Nanobody design against a Rheinheimera DUF6795 protein

The target is a DUF6795 domain-containing protein from Rheinheimera, and the sequence used may cover just one of its domains. The site lies mostly on strands and nearby loops, mixing charged, aromatic and aliphatic side chains.

Target sequence: MFSWFKKYDVHLSPAVRGTVLLDGKPLANAVVSRELHYDKEYVDRTSTDSDGNFSFPEKNIRSRKPGGLAEMRTRQVIVVQHQQKNYLLWYLTTSSIAPQQAIVQRLSSLNCDLTNDEQEHVFSNIEKPDFPHSTFSICRWAD

Starting nanobody (VHH), 113 residues: QVQLQESGGGLVQPGGSLRLSCAASGTMSKIAEFGWYRQAPGKERELVASITDEDDIDYAESVEGRFTISRDNVKNTLYLQMNSLKPEDTAMYYCRDLRRLSWGQGTQVTVSS

Modelled complex:
Amino acid sequence: MFSWFKKYDVHLSPAVRGTVLLDGKPLANAVVSRELHYDKEYVDRTSTDSDGNFSFPEKNIRSRKPGGLAEMRTRQVIVVQHQQKNYLLWYLTTSSIAPQQAIVQRLSSLNCDLTNDEQEHVFSNIEKPDFPHSTFSICRWAD
Amino acid sequence: QVQLQESGGGLVQPGGSLRLSCAASGTMSKIAEFGWYRQAPGKERELVASITDEDDIDYAESVEGRFTISRDNVKNTLYLQMNSLKPEDTAMYYCRDLRRLSWGQGTQVTVSS
Repeated sequence: MFSWFKKYDVHLSPAVRGTVLLDGKPLANAVVSRELHYDKEYVDRTSTDSDGNFSFPEKNIRSRKPGGLAEMRTRQVIVVQHQQKNYLLWYLTTSSIAPQQAIVQRLSSLNCDLTNDEQEHVFSNIEKPDFPHSTFSICRWAD
Repeated sequence: QVQLQESGGGLVQPGGSLRLSCAASGTMSKIAEFGWYRQAPGKERELVASITDEDDIDYAESVEGRFTISRDNVKNTLYLQMNSLKPEDTAMYYCRDLRRLSWGQGTQVTVSS
């Protein structure tokens, strides 16, 4: 069996849902960008609505790269632009090509006030409990 | 916020070398990922090389073996050493903070006789 011919399903990002506030008030019409890098860059953009809400669809690709010799990782980045400044909503890297439950859950509810400090958020990895996830973000979660 | 300023571009003959620098200023995170991009006329920007805070390095196939990315955390400076330059390397070169998706202003590299 020659594995170099095989294509794999590669999960780059779950669907994303979030809210952007400025000092507790919805920030409307702000550009939100998602950049995913695996074998190349995949970029999409949206804008917040009148309630400050935004979303991105799930992103999956077909790739031979998982069968290659080089180890690959996915970089996930989400930023919102306000007054020519980018605010970090999500930065995470992973070597997994499958959906990871804790990441899916956290990306389904980004609650981000631009007045928050950027912090490292360490959270449980359901699939590999010995290897916690980490993200850098101004967003907060109700845990 | 990190502000990025490129320098070191110029005109060089095929087979020559240049070293690009990117000075970072402002508040800098200890955990950062940076990259060099280029944009030739009429083309989209493309990632040339990237480096993480753990020194994981990735190169575009077109430059692997010829270009070297590095950084000096004491000087807060990102470098791109470009050797064996070819006319197709002619482009505006940008450094980029890959964590916040912010760009430098660019420096022109022109490879021609």

All structures and effects on binding are computed by a model, and none is measured. Residues are numbered sequentially along each chain, without an antibody numbering scheme. Every mutation is in the nanobody, and each variant is built on and compared with the baseline, the best design so far.

1. Problem: What do the CDR3 mutations R99Q and L101T do to the starting design? Solution: The variant scores about level with the baseline and is set aside. R99 lies against target L88, Y91 and F136 and forms a salt bridge with E118. Glutamine keeps L88 and Y91, loses F136 and hydrogen-bonds to E118. T101 trades leucine's packing on target E35, V77 and V79 for a hydrogen bond to N86, so polar gains may offset lost packing.

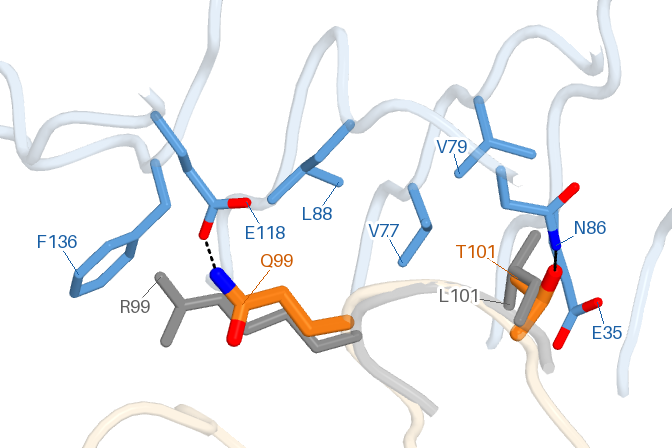
R99Q and L101T near target V77, V79, L88 and E118, with old side chains gray, new ones orange and target residues blue. These views use one predicted model apiece and draw its polar contacts as dashes; the discussion ignores those that don't recur across predictions.

2. Problem: How does R96H, in CDR3, fare? Solution: Predicted affinity is far lower. Arginine's salt bridge with target E35 becomes a hydrogen bond, and nanobody E33 loses its salt bridge with target R73. Histidine is shorter and mostly neutral, so it is probably a poor partner for the glutamate.

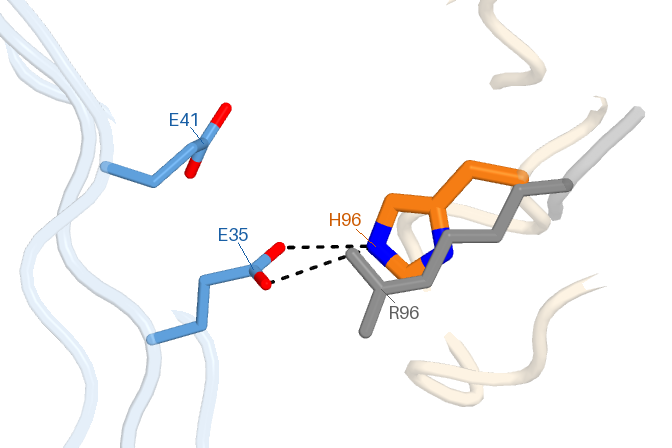
R96H with target E35 and E41.

3. Problem: What happens with R99L and R100E together in CDR3? Solution: The variant scores far below the baseline, and the model cannot place it reliably. Both arginines pair with target E118 in the baseline. Removing them and introducing a glutamate could turn attraction into repulsion, but neither mutation can be blamed individually.

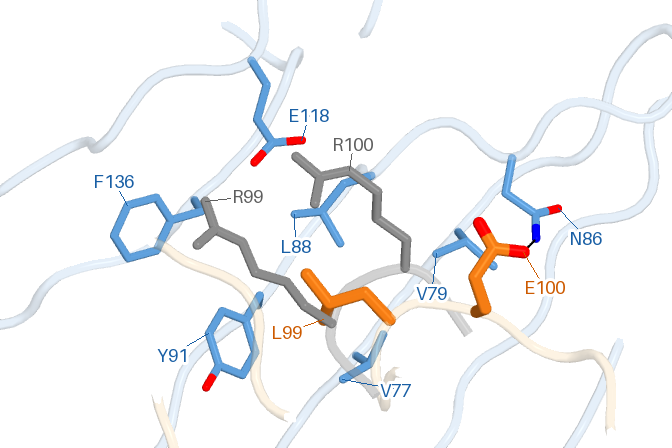
R99L and R100E with target N86, L88, Y91, E118 and F136.

4. Problem: What is the effect of R100F alone? Solution: Predicted affinity is essentially unchanged, and the baseline stays. Phenylalanine retains the backbone hydrogen bond to target N86 and replaces the E118 salt bridge with packing against L88. The positive charge here seems dispensable, at least while R99 remains.

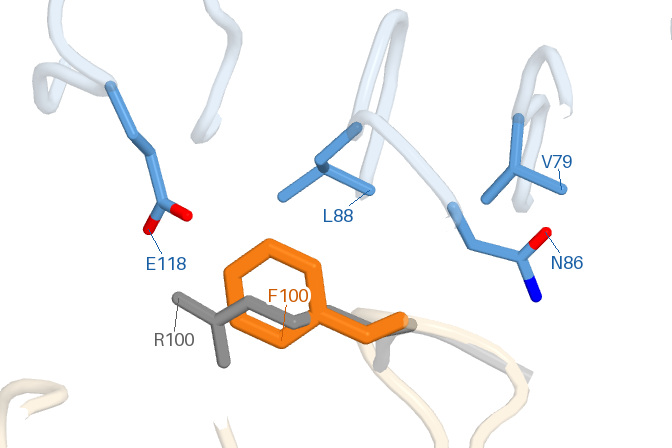
R100F with target V79, N86, L88 and E118.

5. Problem: How does D58I, in CDR2, compare? Solution: It scores on a par with the baseline and is not kept. Aspartate only grazes target H37, and isoleucine finds no lasting partner. Elsewhere, nanobody L98 gains a backbone hydrogen bond to target R75 while framework L47 leaves H37, shifts that may cancel.

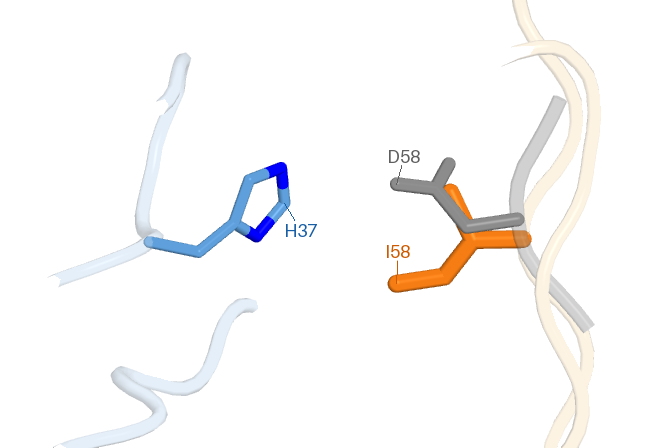
D58I with target H37.

6. Problem: What follows from R96E? Solution: Predicted affinity is much lower. A negative charge now sits close to target E35, where arginine forms a salt bridge, and the likely result is repulsion. Nanobody E33 again loses its link to target R73.

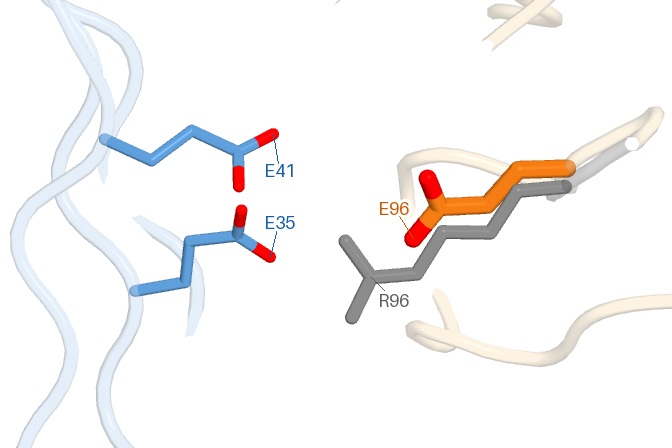
R96E with target E35 and E41.

7. Problem: How do R99Y and S102R, both in CDR3, affect the design? Solution: This variant scores above the baseline and replaces it. Tyrosine gives up the salt bridge but lies against target L88, Y91, E118 and F136, a largely nonpolar patch that plausibly suits a ring. S102 has no stable contact, whereas R102 hydrogen-bonds to the backbone of target Q84 and rests on N86. Either mutation could supply the gain.

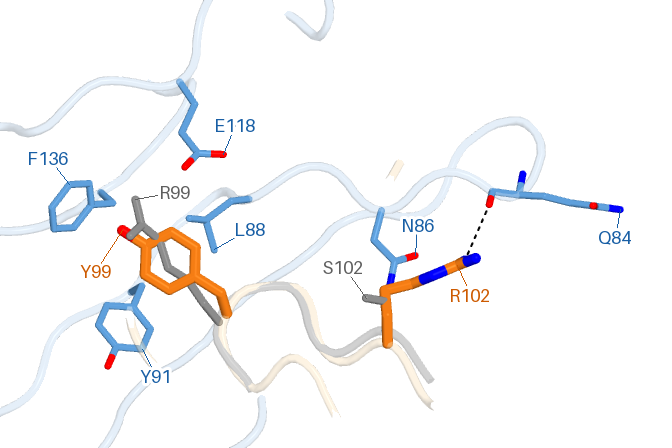
R99Y and S102R with target Q84, N86, L88, Y91, E118 and F136.

8. Problem: What do the CDR3 mutations R96S and L98I do to this baseline? Solution: Predicted affinity is far lower, and no dependable binding arrangement emerges. In the baseline, R96 now bridges target E35 and E41, and L98 leans on R75. Serine lacks arginine's reach and charge, which fits the earlier losses at position 96, though isoleucine's different branching may contribute.

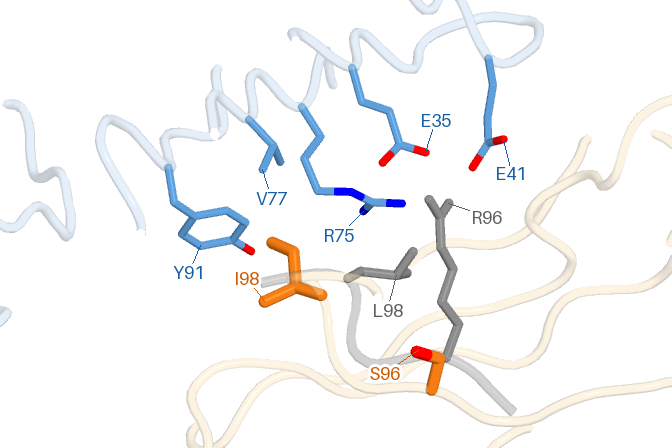
L98I and R96S with target E35, E41, R75, V77 and Y91.

9. Problem: What happens when T52D in CDR2 accompanies R96H? Solution: The pair scores far below the baseline. T52 only brushes target R73, and aspartate forms no persistent contact. H96 offers a hydrogen bond to target E35 in place of salt bridges to E35 and E41, while nanobody E33 loses its R73 bridge and its packing on Y91. A new bridge from framework E44 to target K40 does not compensate. Given variant 2, histidine is the likelier cause.

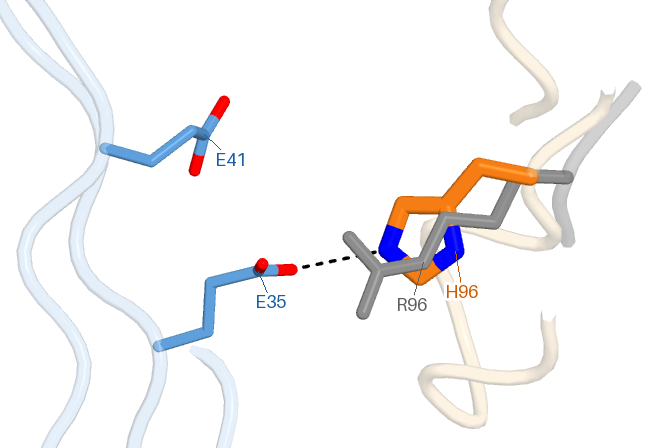
R96H with target E35 and E41.

10. Problem: How do S29N in CDR1 and D58E in CDR2 fare? Solution: Predicted affinity stays about the same, so neither is carried forward. Position 29 only skims target E118 with either side chain. D58 forms a salt bridge with target R73 in this baseline, but the longer glutamate hardly meets it, suggesting that this bridge is not essential.

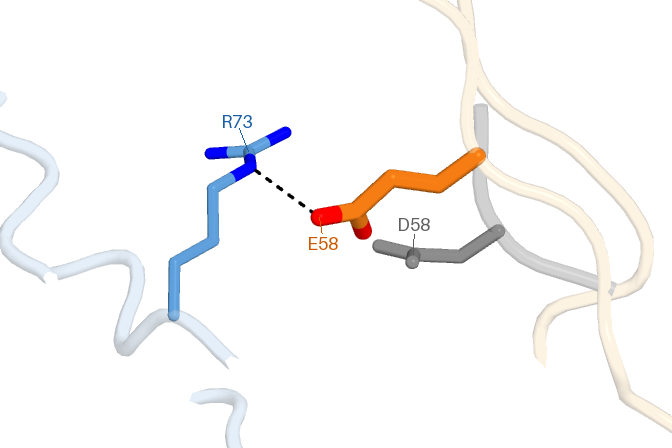
D58E with target R73.

11. Problem: What does Y99M do? Solution: Predicted affinity is higher, and the variant becomes the baseline. Methionine keeps the packing against target L88, Y91 and F136 and drops the contact with E118. Nanobody A32 now meets target F136, S50 hydrogen-bonds to target R73, and E61 forms a salt bridge with target K65. A flexible, nonpolar side chain may fit this patch better than a rigid ring and let the rest of the nanobody settle.

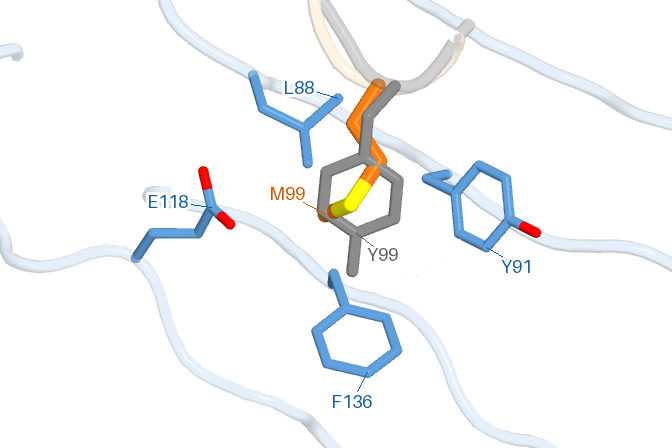
Y99M with target L88, Y91, E118 and F136.

12. Problem: What is the result of R96P? Solution: The variant scores far below the baseline. Proline holds no lasting contact where arginine bridges target E35 and E41, and it may also distort the base of CDR3. Nanobody Y37 gains a hydrogen bond to target R75, but Q1 leaves target K85, and E33 no longer rests on target R75 and Y91.

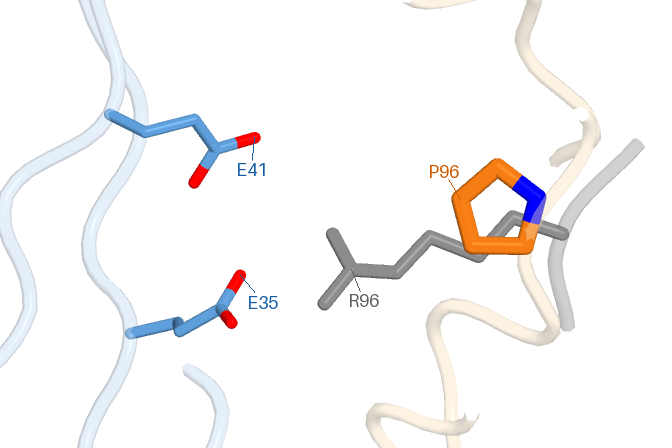
R96P with target E35 and E41.

13. Problem: How does R96F compare? Solution: Predicted affinity is much lower. Phenylalanine has bulk but no charge to offer target E35 and E41, and it finds no stable partner. Nanobody A32, E33 and L47 also lose packing, which a new backbone hydrogen bond from L101 to target N86 does not make up for.

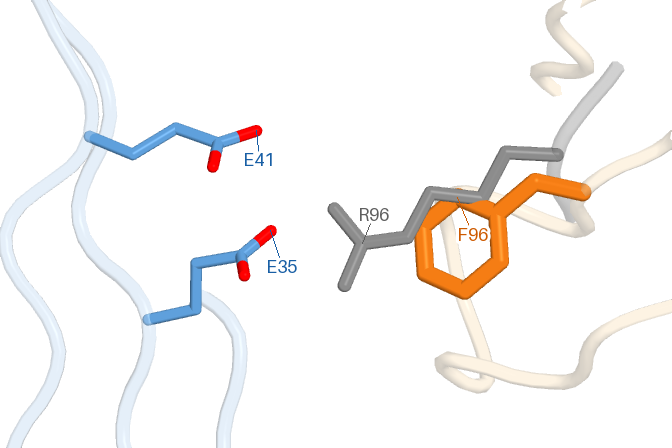
R96F with target E35 and E41.

14. Problem: What do D58N and M99F do together? Solution: They score below the baseline. N58 loses the salt bridge to target R73 and only grazes H37. F99 meets target L88, Y91 and F136 just as methionine does, yet the contacts from nanobody A32 to target F136 and from S50 to target R73 disappear. A rigid ring may again fit less well, but the mutations are not tested separately.

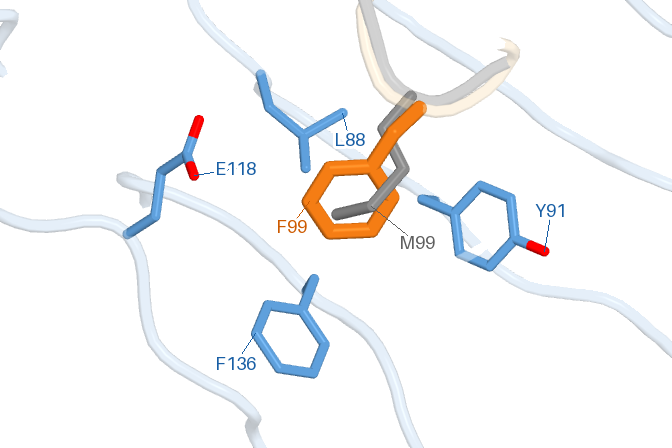
M99F with target L88, Y91, E118 and F136.

15. Problem: How do D58W and R102S affect the design? Solution: The variant scores above the baseline and is kept. Tryptophan exchanges the salt bridge with target R73 for packing against H37, which its broad ring may reach better than smaller side chains do. Restoring S102 gives up hydrogen bonds to target Q84 and N86. Nanobody K30 gains packing on target F136, while A32 loses it and S50 lets go of target R73. The new ring contact is a plausible source of the gain, but it is not isolated.

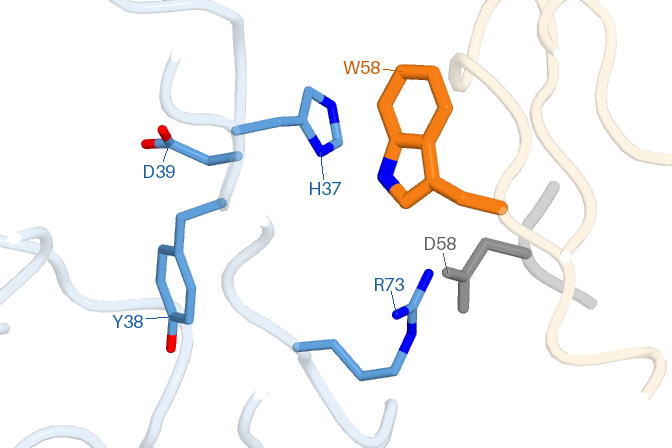
D58W with target H37, Y38, D39 and R73.

Variant 15 is the best design overall. It differs from the start only by D58W and R99M, yet its predicted affinity is far higher, and its interface is modelled with confidence.

Final sequence: QVQLQESGGGLVQPGGSLRLSCAASGTMSKIAEFGWYRQAPGKERELVASITDEDDIWYAESVEGRFTISRDNVKNTLYLQMNSLKPEDTAMYYCRDLMRLSWGQGTQVTVSS

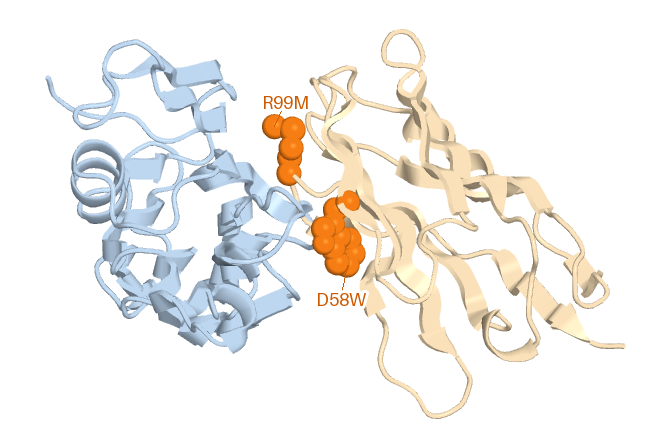
The final complex, with the target pale blue, the nanobody pale orange and side chains that differ from the start as orange spheres.

For this target, the predictions most clearly favor arginine at nanobody position 96, a long, positive side chain facing target E35 and E41. Every variant that replaces it scores far below its baseline. At position 99 they favor flexible, nonpolar methionine against target L88, Y91 and F136, ahead of tyrosine. At position 58 they lean toward a large aromatic ring beside target H37, though that evidence comes from a paired change. Position 100 accepts arginine or phenylalanine, each keeping the backbone hydrogen bond to target N86, and position 102 does not need arginine.

Other contacts support the final model without being tested individually. Acidic nanobody E33 pairs with target R73 and R75, and the leucines at 98 and 101 cover target R75 and the V77 and V79 patch. From the framework, Y37 hydrogen-bonds to target E41, L47 lies against target H37, and E61 pairs with target K65.

The predictions argue against neutral or acidic side chains at position 96, and against combining R99L with R100E, which takes the positive charges away from target E118 and adds a negative one.